Substitutions in a Minibinder for Ybl149

The target is Ybl149 from Escherichia coli, and the sequence shown may be one domain of it.

Target sequence: MNFTAPVILIEAGVAFFQATGKRRLLEVVCRLADHIDRVFGPDEDKLQGYPGHPEIELALMRLYEVTEEPRYLALTNYFVEQRGVQPHYYDQRI

Starting design: MDEEYIERLKRIIVEAEAKLDEELREMVELASGSPNGPDKAKEAREILRDLREVIKEDVLKPN

Structure prediction before any mutation:
């Protein structure tokens, strides 16, 4: 699944808020992130996949930083875990 | 200093909004194996509607 537009909009929405002070776009991208959270997640029959690009995690982290809403940090961590179920095990020489 | 940056952001926002309809529809279809599918589709449409309104009022309008 391709998440290009949602990722771009979340990042740009945060940047637009930071550059202009206008909150309405930020609020809409929060609802977009909430929608993604309802579609993907650890719960029951949600899609267990993750977006194919790590930029979603960065976008959600930026969203967390400006909103301070814990759910965006939680969603970021979920996608990081799903993406890298074992991405670093080749470095487990320790 | 930021005017070029803001204009770039505006263009990115408009272009991404134009593509969001297709990507949200695909996402909802992938998730629509349950009774929650119609609610997710309605939510996606409301997000798109509100996004377009905000773009017209706050993004495309000069301040």
């Amino acid at each position: 699944m391709n998440f290009t537009a949602p990722v771009i909009l979340i990042e740009a929405g945060v940047a637009f808020f930071q550059a202009t002070g206008k909150r309405r776009l930020l609020e809409v991208v929060c609802r977009l992130a909430d929608h993604i959270d309802r579609v993907f997640g650890p719960d029951e029959d949600k899609l267990q996949g993750y977006p194919g690009h790590p930029e979603i995690e960065l976008a959600l982290m930026r969203l967390y930083e400006v909103t301070e809403e814990p759910r965006y940090l939680a969603l970021t961590n979920y996608f990081v875990e799903q993406r890298g179920v074992q991405p670093h095990y080749y470095d487990q020489r320790i | 200093m930021d005017e070029e940056y803001i204009e770039r952001l505006k263009r990115i926002i408009v272009e991404a909004e134009a593509k969001l309809d297709e990507e949200l529809r695909e996402m909802v279809e992938l998730a629509s194996g349950s009774p929650n599918g119609p609610d997710k589709a309605k939510e996606a449409r409301e997000i798109l509607r509100d996004l377009r309104e905000v773009i017209k009022e706050d993004v495309l309008k000069p301040n």

All structures and binding outcomes described here are computed estimates, not measurements, and would need experimental confirmation.

1. The first variant was A16G/E22A/M27F, with all three edits in helix 1. The binder's Ala16 had packed against target Ile8 and Leu9, and its Met27 had covered target Met1, Phe3, His35, Ile36, Val39 and Phe40. Glu22 had made no steady contact with the target. Under A16G/E22A/M27F, binding to the target was predicted to be roughly unaffected, and the starting design remained the incumbent. Gly16 kept only faint contact with the target, Phe27 was reduced to target Phe3 and Val39, and Ala22 still touched nothing. The thinner contacts did not explain why so little changed.

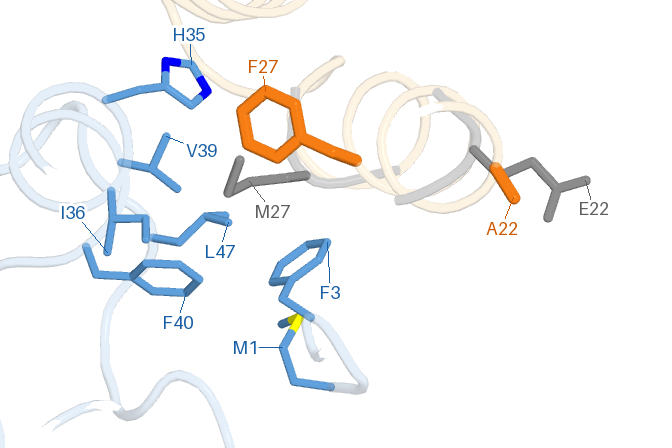
Close-up of M27F and E22A, with the old side chains in gray, the new ones in orange and target residues Met1, Phe3, His35, Ile36, Val39, Phe40 and Leu47 in blue. These views use one predicted model apiece and draw its polar contacts as dashes; the text counts only contacts that most of the models share.

2. The next variant was I6H/K19F/V59Y, with two edits in helix 1 and one near the end of helix 2. Binder Ile6 had packed on target Ala19 and Thr20, and Val59 on target Phe16, while Lys19 had only grazed target Ala5. There was reason to expect that I6H/K19F/V59Y made binding to the target weaker, so the incumbent stayed. His6 shifted to target Phe16, Tyr59 touched Phe16 and Leu25, and Phe19 still only grazed Ala5. Binder Asp58 also lost its contacts with target Lys22. Polar histidine probably suited target Ala19 less well than isoleucine had, but the three edits were not separated.

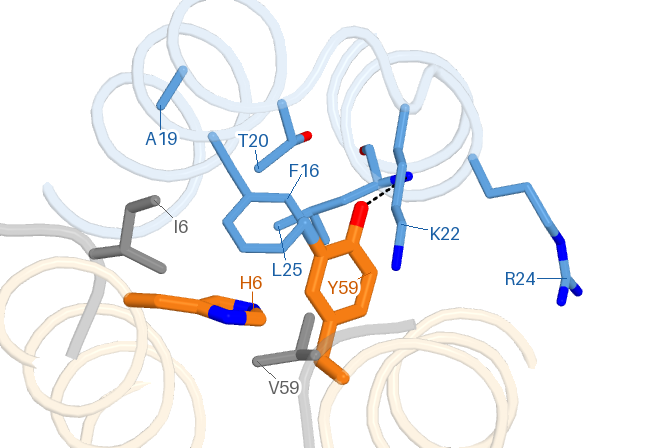
Close-up of V59Y and I6H, with target residues Phe16, Ala19, Thr20, Lys22, Arg24 and Leu25.

3. The third variant was I6V/K10E in helix 1 with L51I in helix 2. Binder Ile6 had packed on target Ala19 and Thr20, Lys10 on target Phe16, and Leu51 on target Leu9 and Val28. For the I6V/K10E/L51I variant, the predicted binding affinity held about steady, and the incumbent was kept. Val6 retained Thr20, Ile51 retained Val28, and Glu10 only skimmed Phe16. The edits at 6 and 51 exchanged one nonpolar side chain for another, which may be why they were tolerated.

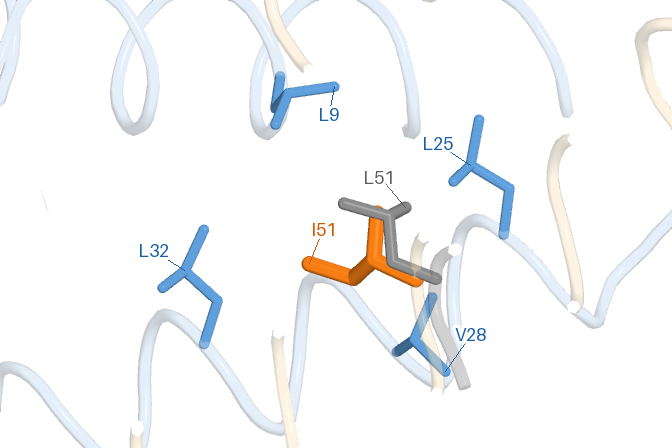
Close-up of L51I, with target residues Leu9, Leu25, Val28 and Leu32.

4. The fourth variant was A16W/K40T/E43Q, the first edit in helix 1 and the others in helix 2. Binder Ala16 had packed on target Ile8 and Leu9, and Lys40 had lightly touched target His35, Arg38 and Val39. Glu43 had packed on and hydrogen-bonded to target His35 and formed a salt bridge with Arg38. Under A16W/K40T/E43Q, binding to the target was predicted to be much the same, so the incumbent did not change. Trp16 reached target Thr4 and Ala5 as well as Ile8 and Leu9, and Thr40 packed on His35. Gln43 kept His35 but, being uncharged, lost the salt bridge. The gains and losses may have offset one another.

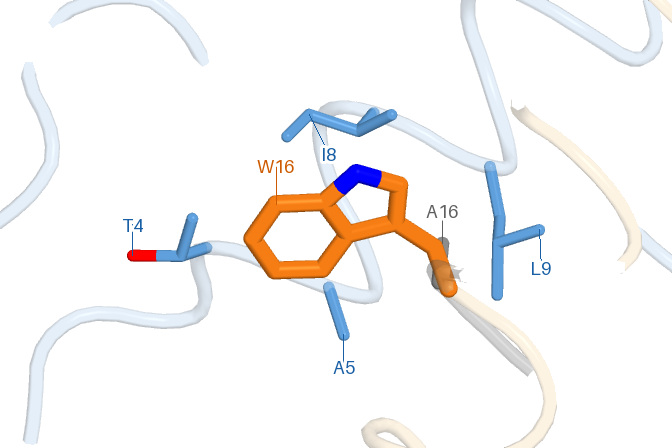
Close-up of A16W, with target residues Thr4, Ala5, Ile8 and Leu9.

5. The fifth variant was E23H/E43Q, one edit in each helix. The side chain of binder Glu23 had hydrogen-bonded to the backbone of target Thr4 and Ala5 and packed on Thr4, Ala5 and Pro6, while Glu43 had engaged target His35 and Arg38. There was reason to expect that E23H/E43Q made binding to the target neither appreciably stronger nor weaker, and the incumbent stood. His23 hydrogen-bonded to the backbone of target Asn2 and packed on Pro6. Gln43 packed on His35 and hydrogen-bonded to Arg38. Both new side chains were polar enough to keep hydrogen bonding, which may have limited the cost of losing charge.

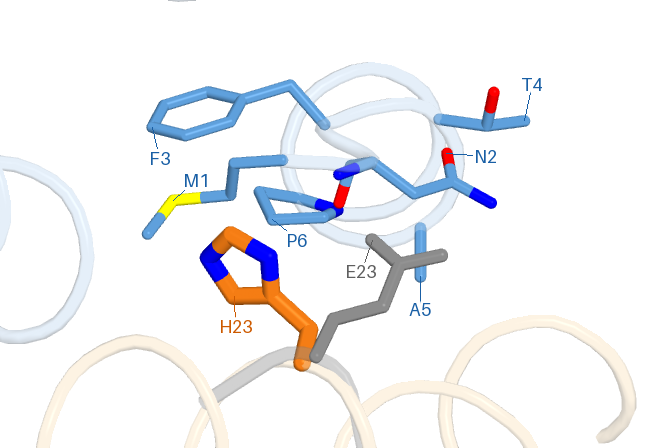
Close-up of E23H, with target residues Met1, Asn2, Phe3, Thr4, Ala5 and Pro6.

6. The sixth variant carried a single edit, E7D, in helix 1, where binder Glu7 had made no steady contact with the target. For the E7D variant, the computed binding affinity held about steady, and the incumbent was retained. Asp7 also stayed clear of the target. Elsewhere, binder Tyr5 came to pack on target Ala19 and binder Asn36 hydrogen-bonded to target Asp45. The edit preserved the negative charge at a position away from the interface, so a small effect was unsurprising.

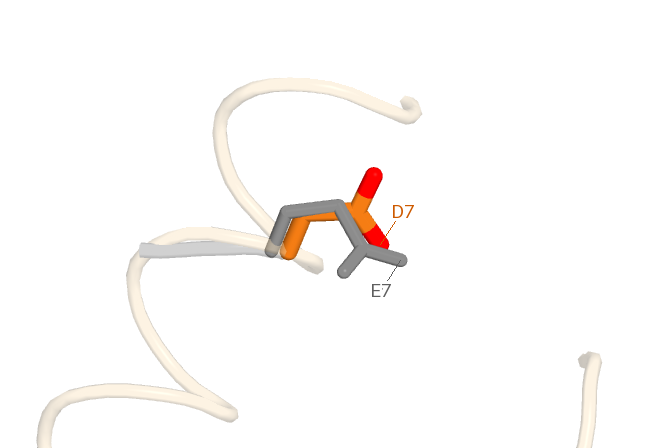
Close-up of E7D, with no target residue close enough to be drawn.

7. The seventh variant was I13V/K19R in helix 1 with I47W in helix 2. Binder Ile13 had packed on target Ala12, Phe16 and Leu25, and Ile47 on target Arg31, Leu32 and His35, while Lys19 had grazed target Ala5. Under I13V/K19R/I47W, binding to the target was predicted to be worse, and the incumbent stayed. Val13 kept only Leu25, and Arg19 made only faint contacts. Trp47 gained target Leu9 and Val28, including a hydrogen bond to the Val28 backbone, but lost His35. Binder Leu20 and Leu24 both lost target Leu32. The bulk of tryptophan may have disturbed its surroundings, though the edits were not tested apart.

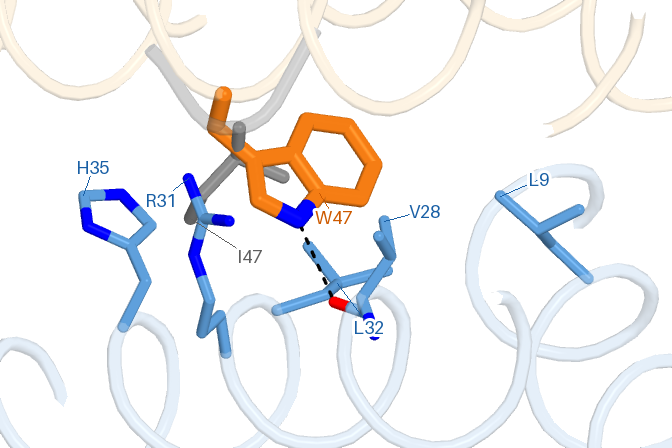
Close-up of I47W, with target residues Leu9, Val28, Arg31, Leu32 and His35.

8. The eighth variant was M1P/K10R, at the binder's first residue and in helix 1. Met1 had made no steady contact with the target, and Lys10 had packed on target Phe16. There was reason to expect that M1P/K10R made binding to the target stronger, and this variant became the incumbent. Pro1 still touched nothing, and Arg10 only grazed Phe16. Binder Tyr5 packed on target Ala19, Leu9 on Phe16 and Val59 on Leu25, whereas Glu23 and Met27 lost some contacts. These shifts did not clearly explain the gain, nor did they show which edit mattered.

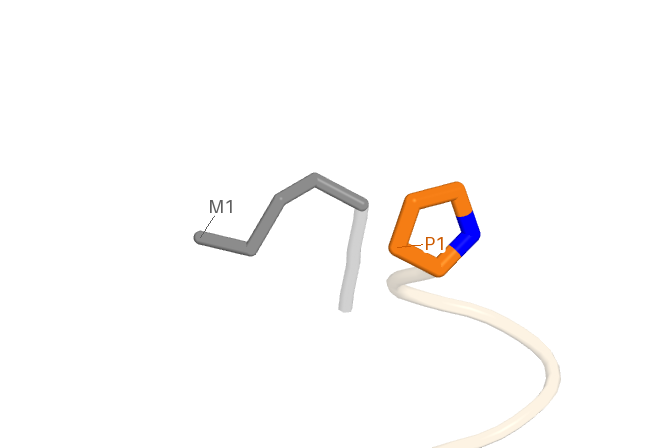
Close-up of M1P, with no target residue close enough to be drawn.

9. The ninth variant, built on the new incumbent, was I12V/K19F in helix 1 with E43Y in helix 2. Binder Ile12 had grazed target Ile8 and Ala12, Lys19 had grazed target Ala5, and Glu43 had engaged target His35 and Arg38. For the I12V/K19F/E43Y variant, the predicted binding affinity held about steady, leaving the incumbent in place. Val12 and Phe19 kept the same faint contacts. Tyr43 packed on His35 and Arg38 and hydrogen-bonded to the backbone of target Arg31. Its aromatic ring and polar group may have made up for the lost charge.

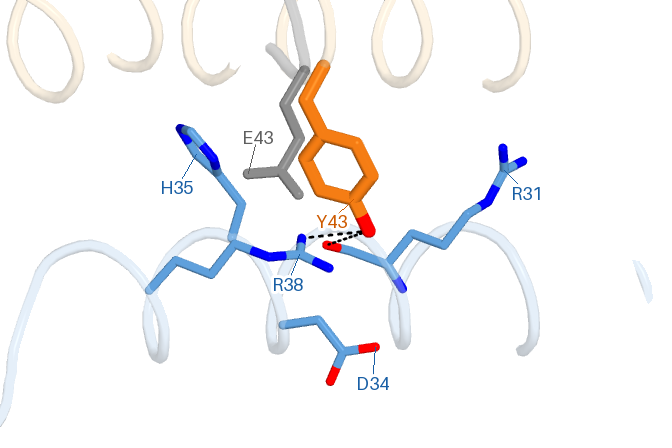
Close-up of E43Y, with target residues Arg31, Asp34, His35 and Arg38.

10. The tenth variant was I13V/E57Y, one edit in each helix. Binder Ile13 had packed on target Ala12, Phe16 and Leu25, and Glu57 had formed a salt bridge with target Arg24. Under I13V/E57Y, binding to the target was predicted to be about unaffected, so the incumbent remained. Val13 kept only Leu25, and Tyr57 made no steady contact. Binder Ile47 gained target Leu32, and Lys40 hydrogen-bonded to the backbone of target Asp45. These new contacts may have covered the loss of the salt bridge.

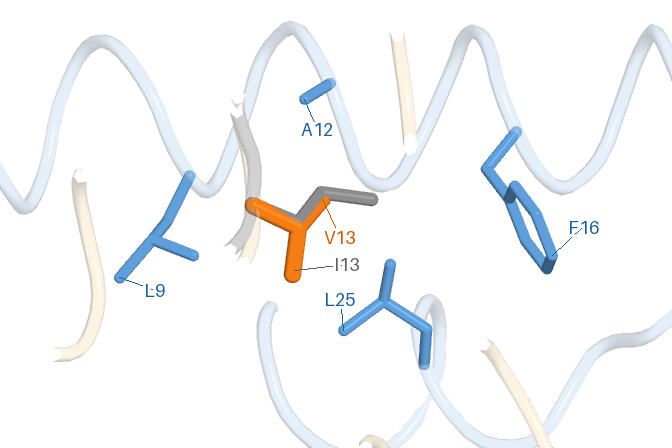
Close-up of I13V, with target residues Leu9, Ala12, Phe16 and Leu25.

11. The eleventh variant was K19E/E26I in helix 1 with K61M in the C-terminal loop. Binder Lys19 had grazed target Ala5, Glu26 had made no steady contact, and Lys61 had hydrogen-bonded to target Lys22 through its own backbone. There was reason to expect that K19E/E26I/K61M made binding to the target neither appreciably stronger nor weaker, and the incumbent was kept. Glu19 still grazed Ala5, and Ile26 packed on target Met1. Met61 kept the bond to Lys22, as might be expected when the backbone, not the side chain, makes it.

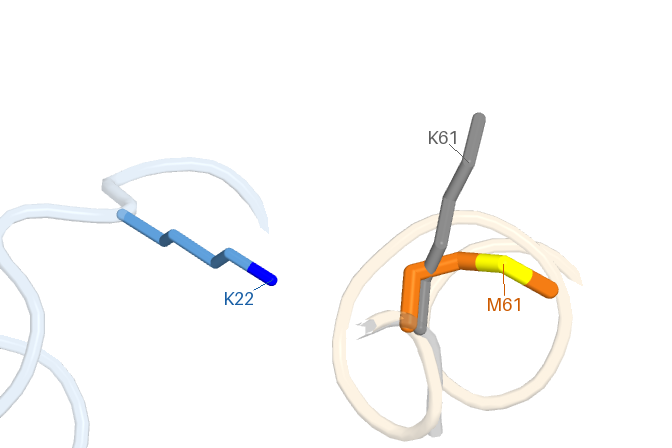
Close-up of K61M, with target residue Lys22.

12. The twelfth variant was A16L/E43S, one edit in each helix. Binder Ala16 had packed on target Ile8 and Leu9, and Glu43 had packed on and hydrogen-bonded to target His35 and paired with Arg38. For the A16L/E43S variant, the computed binding affinity held about steady, and the incumbent was unchanged. Leu16 added target Ala5 to its contacts. Ser43 hydrogen-bonded to His35 and Arg38 but lost the salt bridge and the packing. The larger nonpolar side chain at 16 may have balanced the weaker charge pairing at 43.

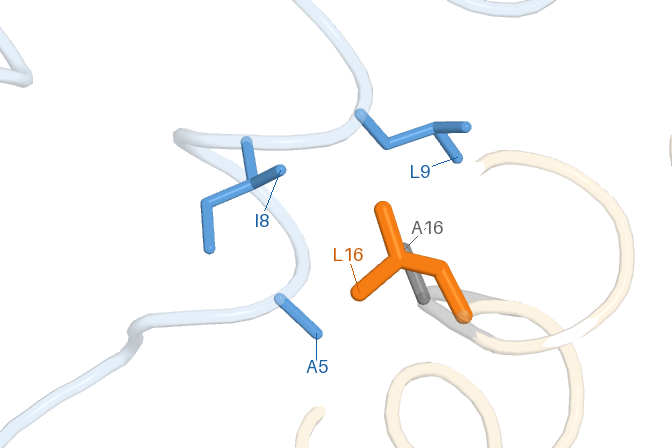
Close-up of A16L, with target residues Ala5, Ile8 and Leu9.

13. The thirteenth variant carried one edit, K40L, near the start of helix 2. Binder Lys40 had only brushed target His35, Arg38, Val39 and Asp45. Under K40L, binding to the target was predicted to be better, and the variant became the incumbent. Leu40 packed firmly on His35, Arg38 and Val39. Binder Glu23 also packed on target Pro6, and Met27 on Phe40. The edit stood alone, so the gain belonged to it, probably because a nonpolar side chain suited Val39 better than a charged one.

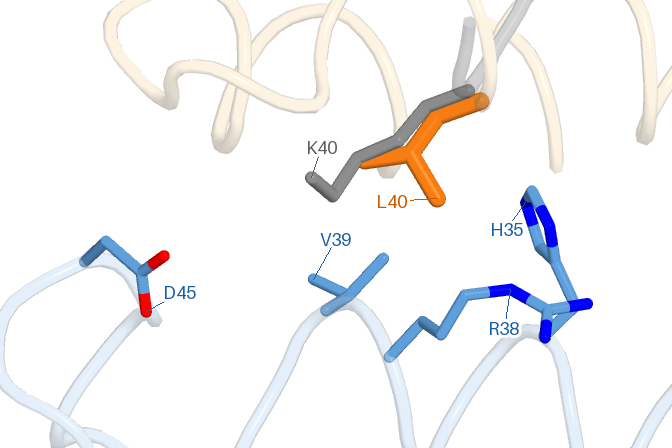
Close-up of K40L, with target residues His35, Arg38, Val39 and Asp45.

14. The fourteenth variant was E17A/E23D in helix 1 with E43D in helix 2. Binder Glu17 had grazed target Leu9. Glu23 had hydrogen-bonded to the backbone of target Thr4 and Ala5 and packed on Ala5 and Pro6, while Glu43 had engaged His35 and Arg38. There was reason to expect that E17A/E23D/E43D made binding to the target stronger, and it became the incumbent. Asp23 kept both hydrogen bonds and packed on target Phe3 and Pro6. Asp43 kept its hydrogen bond to His35 and its salt bridge with Arg38. Binder Glu26 and Leu30 also gained Phe3. Aspartate carries the same charge as glutamate, which may be why the polar contacts survived, but the gain could not be assigned to one edit.

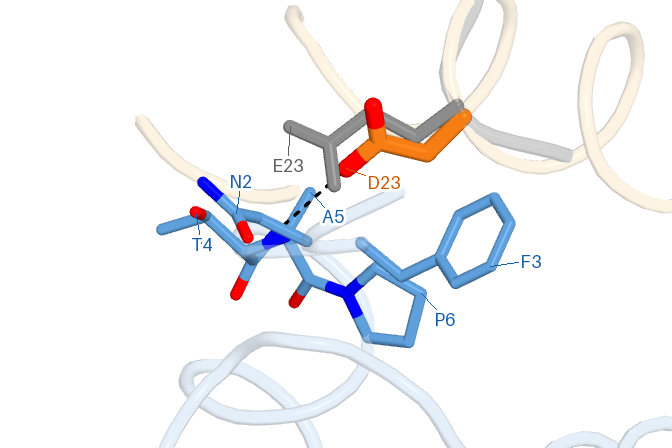
Close-up of E23D, with target residues Asn2, Phe3, Thr4, Ala5 and Pro6.

15. The fifteenth variant was Y5M/M27F in helix 1 with E46Q in helix 2. Binder Tyr5 had packed on target Ala19, Met27 on target Phe3, Ile36, Val39 and Phe40, and Glu46 had grazed target Arg31. For the Y5M/M27F/E46Q variant, the predicted binding affinity declined, and the incumbent stayed. Met5 only grazed Ala19, and Gln46 was little changed. Phe27 kept all four partners and added target Met1, yet binder Asp23, Glu26 and Leu30 all lost Phe3. Those losses may have contributed, though no single edit could be blamed.

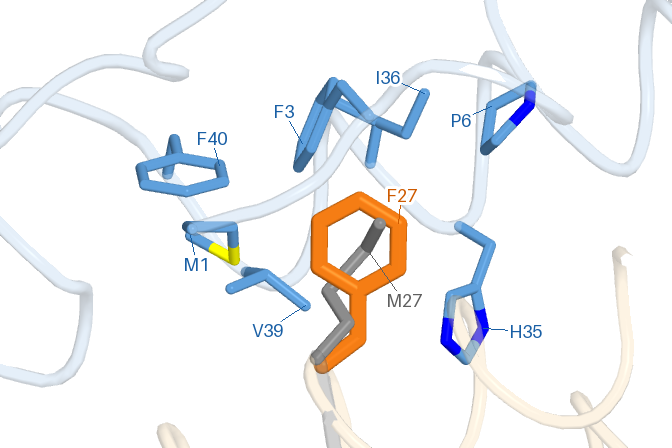
Close-up of M27F, with target residues Met1, Phe3, Pro6, His35, Ile36, Val39 and Phe40.

16. The sixteenth variant was V54A, a single edit in helix 2. Binder Val54 had packed on target Arg24, Leu25 and Val28. Under V54A, binding to the target was predicted to be about unaffected, and the incumbent was retained. The smaller Ala54 kept only Arg24, while neighboring binder Glu53 formed a salt bridge with that same arginine. The new charge pairing may have offset the lost nonpolar contact.

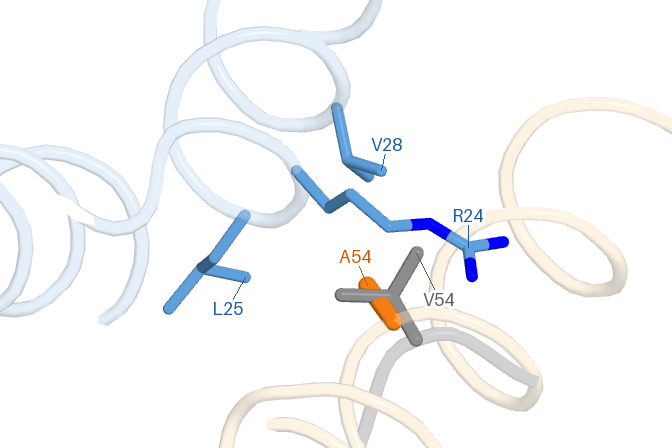
Close-up of V54A, with target residues Arg24, Leu25 and Val28.

17. The seventeenth variant was S34R, in the loop between the helices. The side chain of binder Ser34 had hydrogen-bonded to the backbone of target Asp45. There was reason to expect that S34R made binding to the target neither appreciably stronger nor weaker, so the incumbent held its place. Arg34 kept that hydrogen bond and packed on target Asp45 and Lys46. Its positive charge suited the aspartate but not the lysine, which may be why the added contact brought no clear gain.

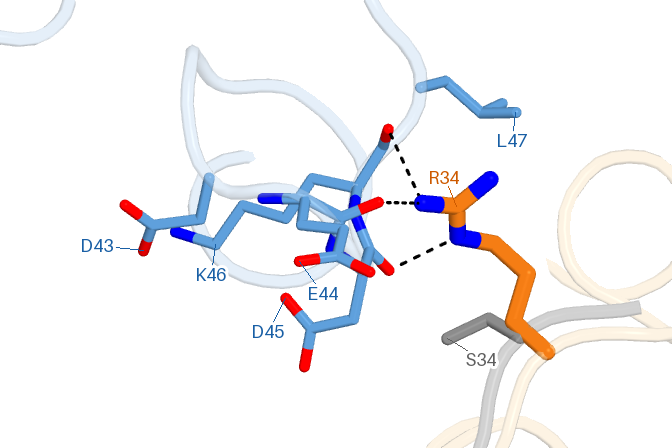
Close-up of S34R, with target residues Asp43, Glu44, Asp45, Lys46 and Leu47.

18. The eighteenth variant was D23Q/M27F in helix 1 with V59A in helix 2. Binder Asp23 had hydrogen-bonded to the backbone of target Thr4 and Ala5 and packed on Phe3 and Pro6. Met27 had packed on target Phe3, Ile36, Val39 and Phe40, and Val59 on Phe16 and Leu25. For the D23Q/M27F/V59A variant, the computed binding affinity declined, and the incumbent stayed. Gln23 kept its hydrogen bonds but lost Phe3 and Pro6, and Phe27 gave up Ile36 while adding Met1 and Pro6. Ala59 only grazed Phe16 and Lys22. The smaller alanine probably gave up useful nonpolar contact, but its share of the decline was not isolated.

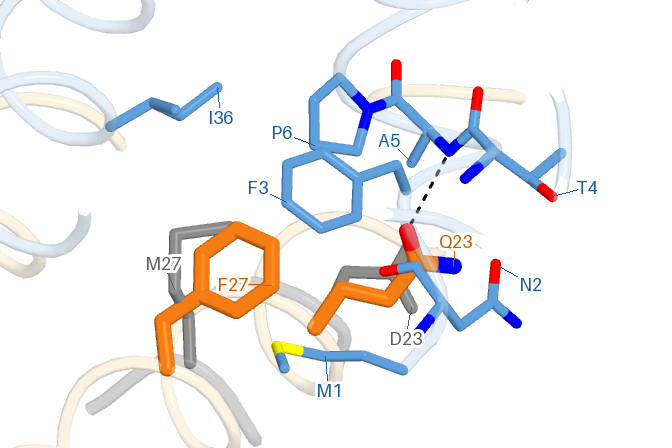
Close-up of M27F and D23Q, with target residues Met1, Asn2, Phe3, Thr4, Ala5, Pro6 and Ile36.

19. The nineteenth variant was L40E, a single edit in helix 2. Binder Leu40 had packed on target His35, Arg38 and Val39. Under L40E, binding to the target was predicted to be far worse, and the incumbent was kept. Glu40 packed on and hydrogen-bonded to His35, and it both packed on and formed a salt bridge with Arg38, but it lost Val39. The new polar contacts evidently did not compensate in the prediction, perhaps because a charged side chain replaced a nonpolar one beside Val39.

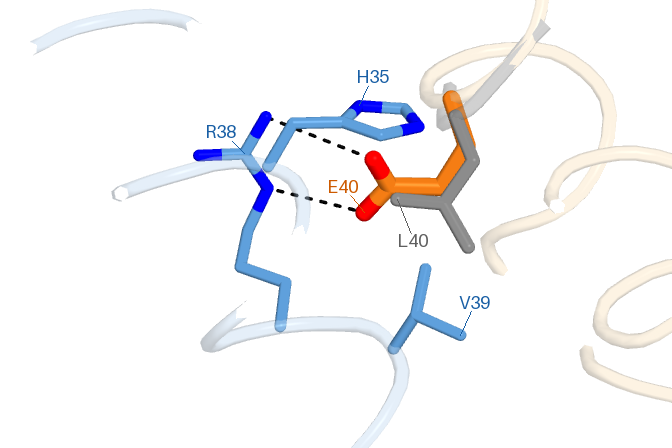
Close-up of L40E, with target residues His35, Arg38 and Val39.

The overall best was the variant from the fourteenth trial, which differed from the starting design by M1P/K10R/E17A/E23D/K40L/E43D and was predicted to bind far better than it.

Final design: PDEEYIERLRRIIVEAAAKLDEDLREMVELASGSPNGPDLAKDAREILRDLREVIKEDVLKPN

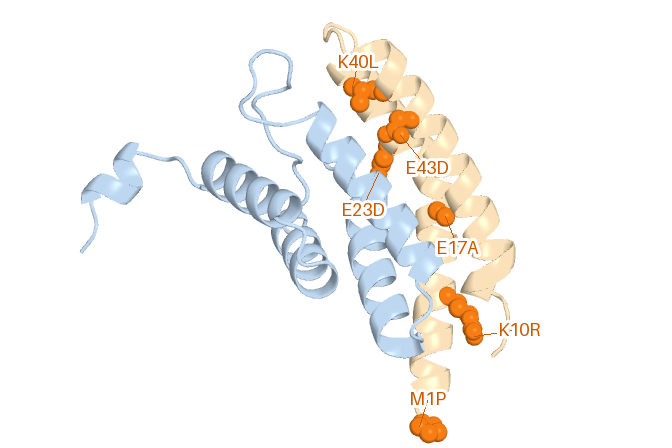
The whole final complex, with the target in pale blue, the binder in pale orange and the side chains that differ from the start as orange spheres.

What this target wants from a binder

The clearest lesson lies at binder position 40, which faces target His35, Arg38 and Val39. The predictions favored a nonpolar leucine there over lysine and, far more strongly, over glutamate, even though glutamate could pair with Arg38. An added salt bridge was no substitute for a nonpolar fit.

Along helix 1, the predictions favored nonpolar side chains at 6, 9, 13 and 20, facing the target's Ala19, Phe16, Ala12, Leu9 and their neighbors. Valine was tolerated at 6, while histidine there appeared only in a weaker combination. Position 16 accepted glycine, leucine and tryptophan without clear gain or loss, so filling more space there was not rewarded. In helix 2, isoleucine at 47 and valine at 59 are sensible to keep. Tryptophan at 47, and tyrosine or alanine at 59, appeared only in weaker combinations, which is a caution, not proof.

Near target Phe3 to Pro6, a short acidic side chain at 23 belonged to a favored combination, and methionine at 27 looked the safer choice. Phenylalanine at 27 was neutral in one combination and part of two weaker ones. At 43, aspartate was in the favored set, but glutamine, serine and tyrosine also passed in neutral combinations, so the salt bridge with Arg38 did not look essential. The benefit of M1P/K10R remains unassigned and unexplained by contacts.

Overall, the predictions favor preserving the nonpolar core, placing leucine at 40, and not trading nonpolar contact for charge or bulk.